Minibinder mutations against an Erwiniaceae META domain-containing protein

The site on this META domain-containing protein from Erwiniaceae is a chemically mixed surface of strands and bordering loops. Small side chains such as alanine and serine lie near a phenylalanine, arginines, a glutamate and several glutamines. A binder has to cover the nonpolar patches while accommodating charged and polar groups that would otherwise be in water. All structures and binding effects described here are model predictions, and none is an experimental finding.

Target sequence: MKKILPMALLALIVSGCHQHADSGLTAQQLAGQHFILQSVNGVAARSNQGQQPEIAFSDDLRLSGAICNRFFGQGELSGNVLTVKQLGSTRMICSDQQLSHWDSVVAETLSNGAQVTLERGNLTLKGGGHTLKYKAAQ

Starting binder sequence: NVADLPPAEQRRFARRMAMDLLEMVQTTPMTDKDADFFVRDLLRRQPALLDQLEEAFREVMAEFPEGFSPELREIIERILREFRAQ

The 86-residue binder meets the site mainly through helix 1, helix 2 and the loop between them. Each candidate is made from the best design so far and compared with it. Mutations always refer to the binder.

1. F37H, in helix 2, is predicted to impair binding severely. The binder's F37 lies across target strand residues A56, F57, S58, R62, L63 and S64, and with histidine the model cannot place the binder reliably. A smaller, more polar ring is probably a poor cover for this patch. The starting design remains the best design so far.

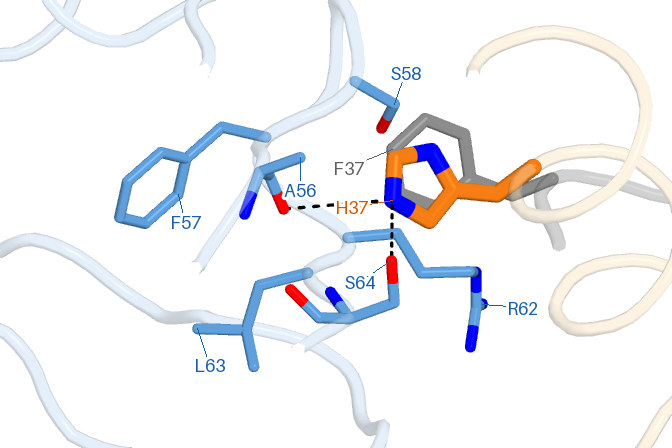
F37H beside target A56, F57, S58, R62, L63 and S64, with the old side chain in gray, the new one in orange and target residues in blue. Only one of the repeated predictions is pictured each time, with dashes for its possible hydrogen bonds; the description keeps to bonds found in a majority of the models.

2. With R16W in helix 1, predicted affinity falls sharply. Arginine hydrogen bonds to target Q49, whereas tryptophan only rests against it, and binder E23 loses its hydrogen bond to the backbone of target R91. The bulky, rigid ring may fit badly beside this polar loop. The mutation is dropped.

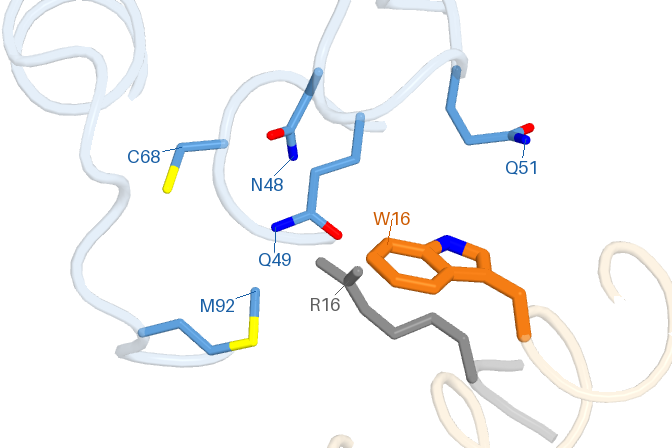
R16W with target N48, Q49, Q51, C68 and M92.

3. R16M is predicted to be harmless, though no improvement. Methionine makes no lasting contact with the target, and the hydrogen bonds to target Q49 and R91 both disappear. They therefore seem dispensable, which points to tryptophan's shape as the likelier problem in candidate 2. R16 stays.

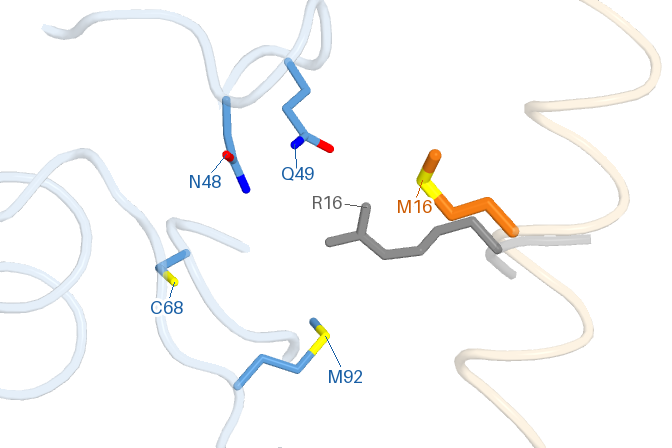
R16M with target N48, Q49, C68 and M92.

4. V2H, in the binder's N-terminal loop, leaves predicted affinity about where it was. Valine only grazes target Q51, while histidine hydrogen bonds to it. A bond this near the end of the chain may do little more than replace one with water. V2H is not carried forward.

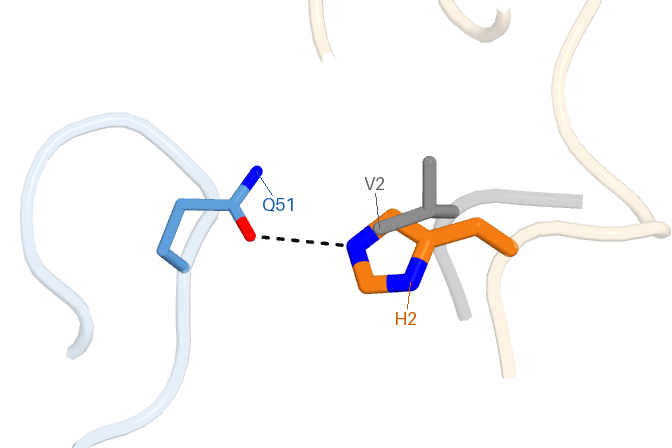
V2H with target Q51.

5. The R16E candidate is less likely to bind, by the model. Glutamate finds no stable partner, and the hydrogen bonds from binder R16 to target Q49 and from binder E23 to target R91 are lost. Methionine loses the same bonds without a predicted penalty, so the contacts do not explain the difference, although the negative charge may. The mutation is discarded.

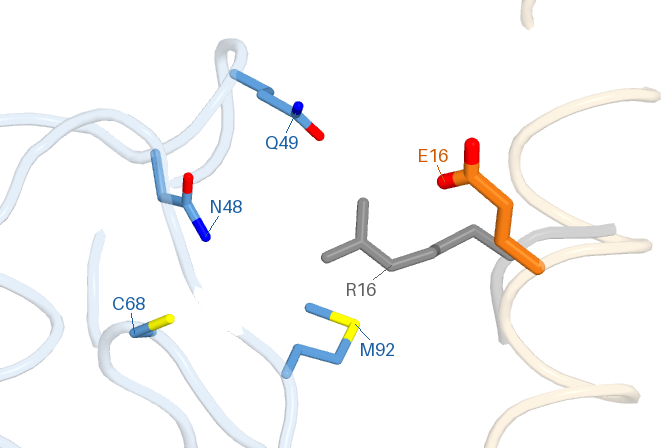
R16E with target N48, Q49, C68 and M92.

6. F37T is predicted to be very harmful. Phenylalanine's broad contact with the target strands around A56 and S64 gives way to a complex with no dependable arrangement. Short, branched threonine probably cannot span that surface. Together with the histidine result, this suggests a need for a large nonpolar side chain, and F37 is retained.

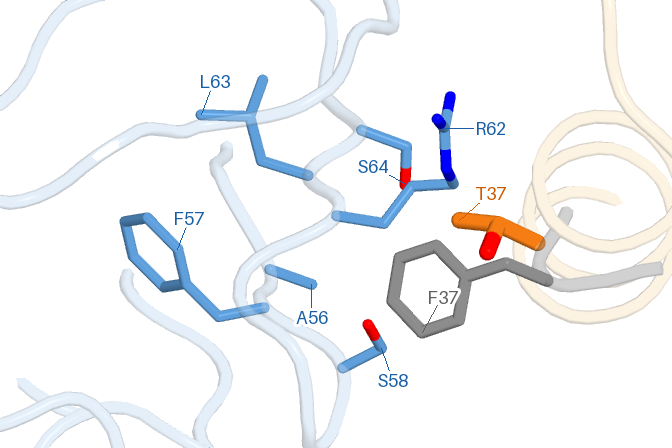
F37T with target A56, F57, S58, R62, L63 and S64.

7. D20L in helix 1 and R45E in helix 2 together leave the design about as likely to bind, by the model. Position 20 stays at the fringe of target R70. E45 still lies against target H34 but gives up arginine's hydrogen bond to it, the salt bridge with target E54 and the like-charge approach to R70. Binder D41 gains a hydrogen bond to H34, while binder F13 and E23 lose contacts with target Q51, T90 and R91. Gains and losses may cancel, and neither mutation is kept.

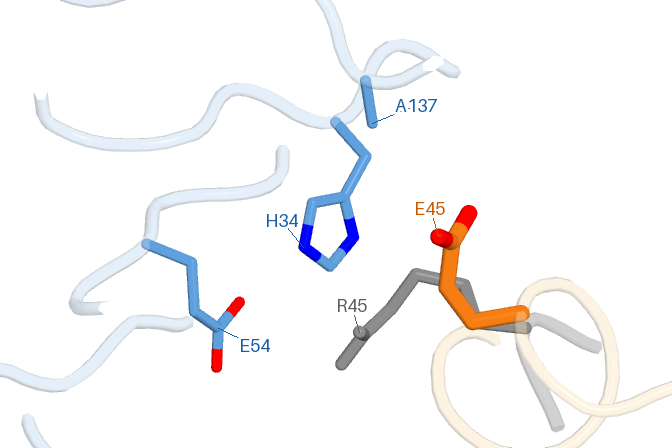
R45E with target H34, E54 and A137.

8. Combining D34A and F37M in helix 2 makes predicted affinity fall steeply. Binder D34 normally forms a salt bridge with target R62 and touches target F72, near the strand patch that F37 covers. With both the carboxylate and the ring removed, the model settles on no convincing complex. Their separate effects are unknown here, and the pair is rejected.

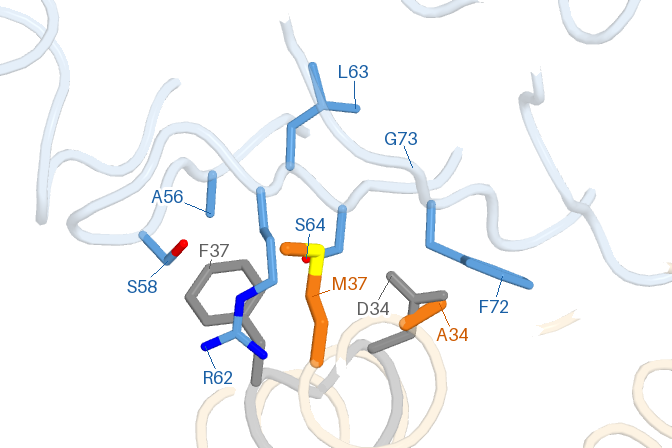
F37M and D34A with target A56, S58, R62, L63, S64, F72 and G73.

9. A candidate carrying R16V in helix 1 and D41E in helix 2 is predicted to bind worse. V16 loses the hydrogen bond to target Q49 and only brushes target M92. D41 has marginal contact with target A56, and the longer glutamate brings its negative charge close to target E54. Nearby contacts shift too, with binder M24 moving from target R70 to S89. Repulsion is a plausible cause, but valine may also contribute. Both are dropped.

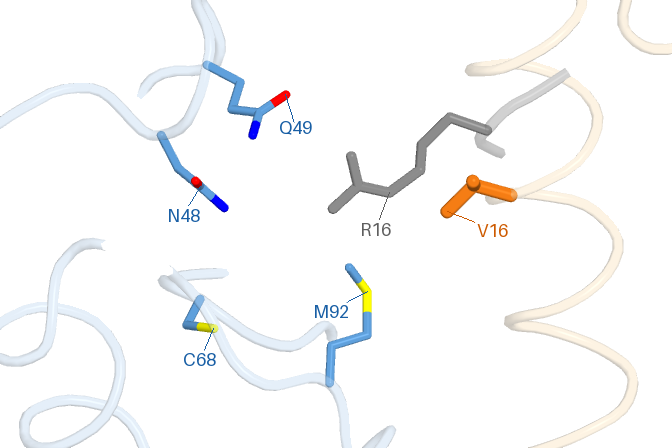
R16V with target N48, Q49, C68 and M92.

10. T28L, in the connecting loop, together with F37M is predicted to impair binding greatly. In the parent, binder T28 sits against target F72 and F37 covers the strands, but the candidate has no trustworthy placement. Losing the phenylalanine is the natural suspect given candidates 1 and 6, although F37M is never tested alone. Neither mutation goes forward.

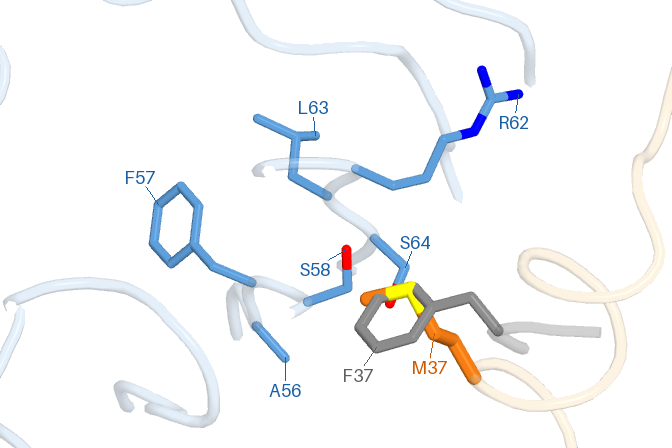
F37M with target A56, F57, S58, R62, L63 and S64.

11. M30W in the connecting loop and F38Y in helix 2 give a design that is far less likely to bind, by the model. The new side chains keep the old target partners, F72 for position 30 and R70 for position 38. Binder F37 loses touch with target R62, however, and binder K33 forms a salt bridge with target D60. The added bulk may nudge helix 2 out of place, though neither mutation can be singled out. The pair is discarded.

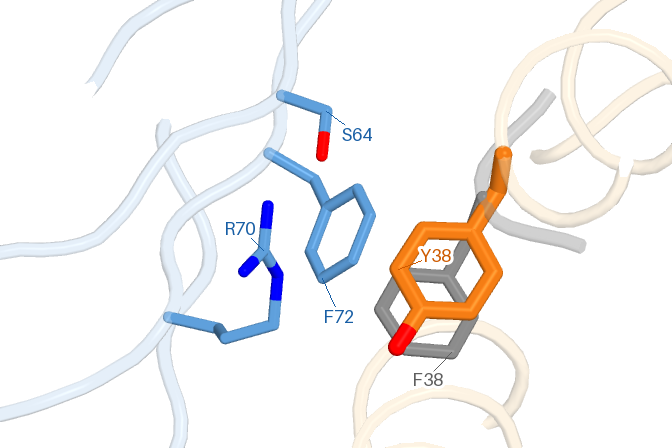
F38Y with target S64, R70 and F72.

12. D41R is predicted to be harmful. Where aspartate scarcely reaches target A56, arginine lies against it and forms a salt bridge with target E54. Binder M17 and D20 also gain contacts with target R70, the latter another salt bridge. These look favorable and do not account for the outcome, a reminder that extra ion pairs need not raise predicted affinity. D41R is not kept.

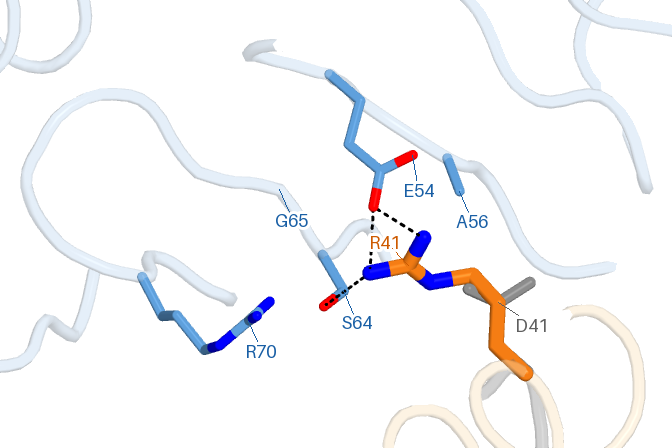
D41R with target E54, A56, S64, G65 and R70.

13. With D34R, the design is predicted to bind much worse. The acid that pairs with target R62 becomes a positive side chain, and the model no longer docks the binder with any certainty. Repulsion from R62, which already has binder K33 nearby, probably compounds the loss of the salt bridge. D34 stays.

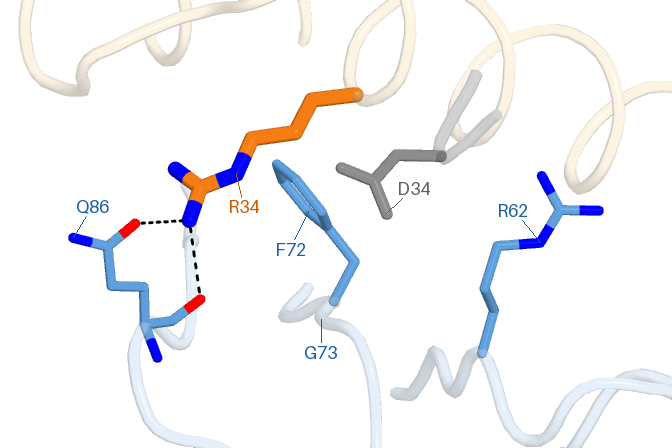
D34R with target R62, F72, G73 and Q86.

14. D34L causes a large fall in predicted affinity. Leucine still touches target R62 and F72 but cannot form the salt bridge, and new helix 1 contacts with target T90 and M92 do not compensate. Since similar packing is not enough, the negative charge appears to be what matters at position 34. The mutation is rejected.

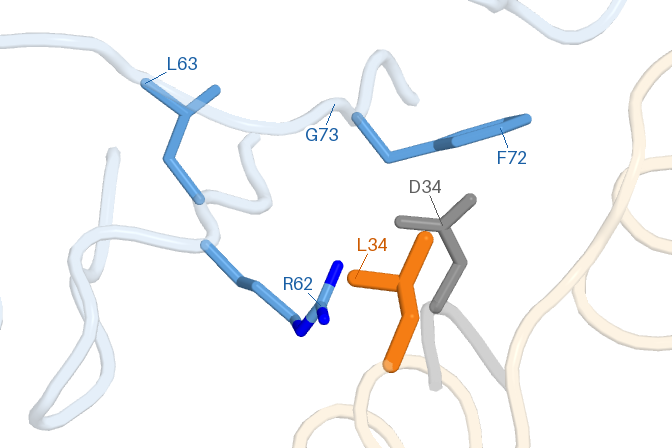
D34L with target R62, L63, F72 and G73.

15. Q46Y, in the loop after helix 2, is predicted to improve binding. Neither glutamine nor tyrosine makes a persistent contact with the target, so the interface offers no explanation. An effect on the binder's own structure is possible but unproven. This candidate becomes the best design so far.

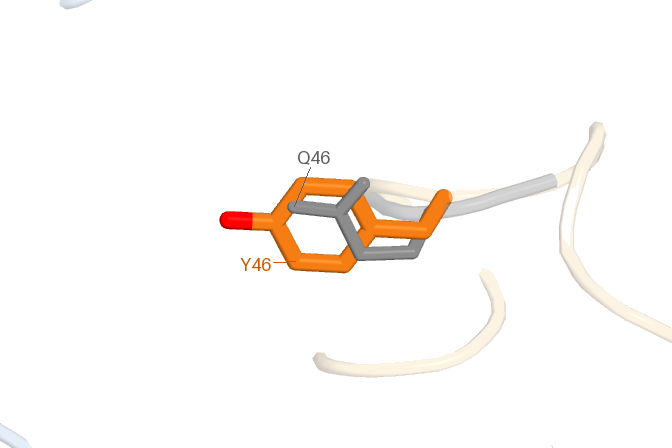
Q46Y, with no target residue close enough to be drawn.

16. E23A and M24R, both in helix 1, are together predicted to be very harmful. In the Q46Y design, binder E23 rests on target T90 and M92, and binder M24 lies against target R70, F72 and T90. After the change, the binder's position is uncertain. Arginine would put a positive charge near R70 and alanine would shorten the reach toward T90, so either could be responsible. Both are dropped.

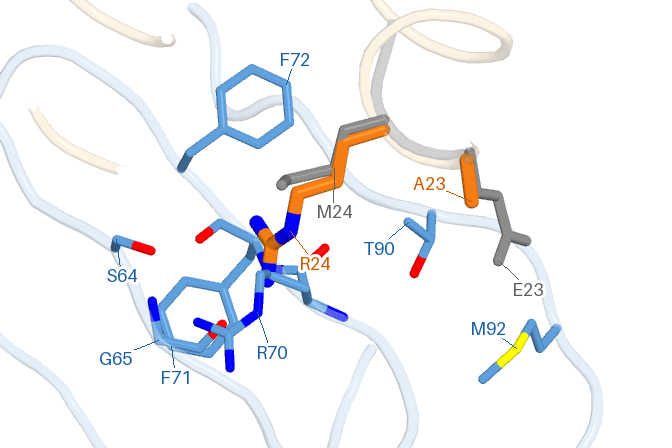
M24R and E23A, laid onto the earlier design's pose, with target S64, G65, R70, F71, F72, T90 and M92.

17. Predicted affinity falls with K33R in helix 2. Lysine lies against target R62 despite their like charges, and arginine does the same while adding a salt bridge to target D60. The larger charged group may sit less comfortably beside R62, but the contacts give no clear reason. K33 is retained.

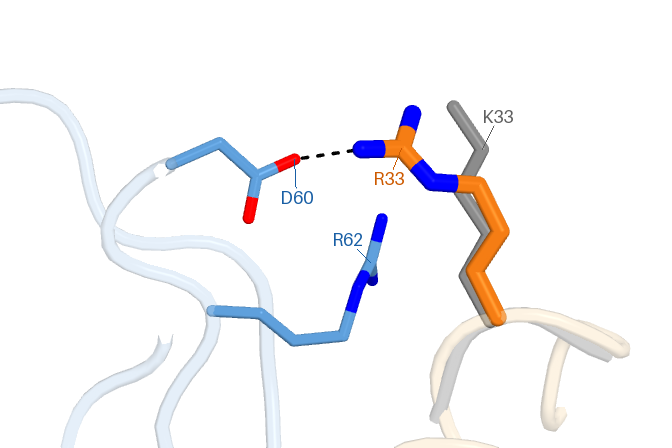
K33R with target D60 and R62.

18. The P29F candidate, changed in the connecting loop, is more likely to bind, by the model. Proline hardly reaches target F72, whereas phenylalanine lies against it and extends over target loop residues Q86, L87 and G88. Binder M17, D20 and R45 also gain packing against target R70, T90 and E54, respectively. The ring probably helps by covering open surface, where glycine leaves the backbone accessible. P29F joins Q46Y in the best design so far.

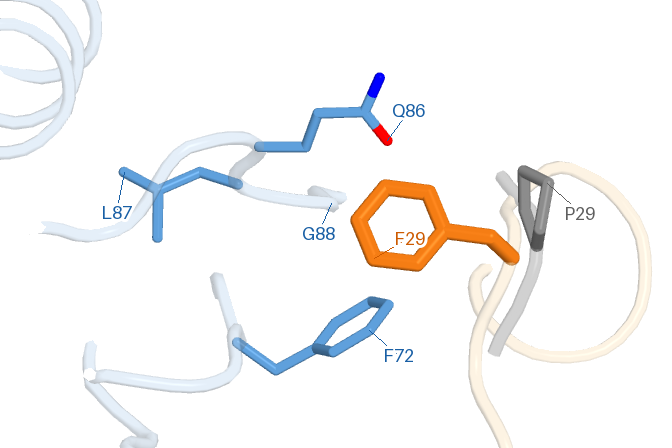
P29F with target F72, Q86, L87 and G88.

19. With A8G in helix 1 and D41Q in helix 2, predicted affinity rises. Position 8 has no regular target contact before or after. Q41 settles against target A56, which aspartate only skims, and binder N1 gains a backbone-to-backbone hydrogen bond with target G50. A neutral amide may suit a spot near both target E54 and R70 better than a charged group does, but its effect cannot be separated from that of A8G. Both are carried forward.

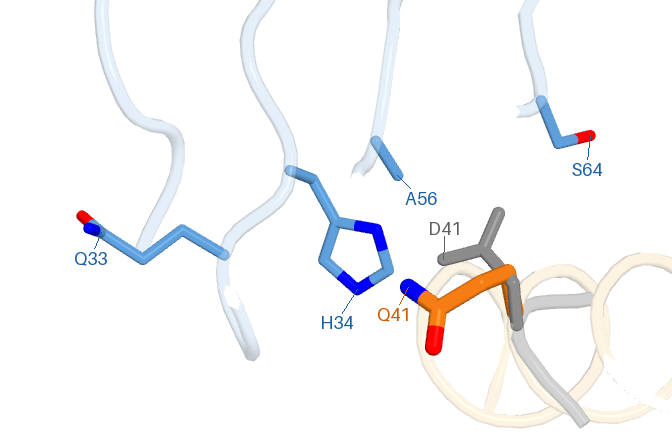
D41Q with target Q33, H34, A56 and S64.

The best design overall carries A8G, P29F, D41Q and Q46Y. It is predicted to bind far better than the starting design, and the model is confident of its interface.

Final binder sequence: NVADLPPGEQRRFARRMAMDLLEMVQTTFMTDKDADFFVRQLLRRYPALLDQLEEAFREVMAEFPEGFSPELREIIERILREFRAQ

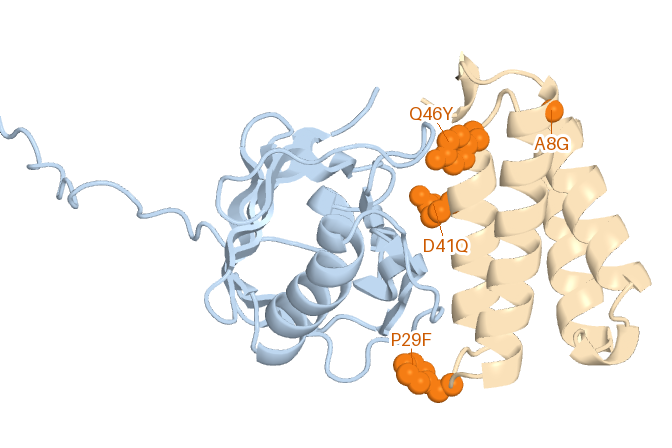
The whole final complex, with the target in pale blue, the binder in pale orange and side chains that differ from the start as orange spheres.

The predictions favor a binder anchored on the target's strands by helix 2. Binder position 37 needs a large nonpolar side chain over target A56, F57, S58 and R62 to S64, and nothing tested matches phenylalanine. Position 34 needs a negative charge, here aspartate, to pair with target R62. Around target F72, the model favors phenylalanine at binder position 29, reaching onto the Q86 to G88 loop. Binder M24, T28, M30 and F38 complete the cover of target F72 and R70. They are mutated only in pairs, always with large predicted losses, so keeping them is the cautious choice.

At the margins, the predictions accept arginine or methionine at binder position 16 and prefer lysine to arginine at 33. They favor tyrosine at 46, for reasons unknown, and glutamine at 41 in combination with glycine at 8. They argue against histidine or threonine at 37, leucine or arginine at 34, tryptophan or glutamate at 16, and arginine at 41. An added hydrogen bond or salt bridge at the edge of this site is not enough in itself to improve predicted binding.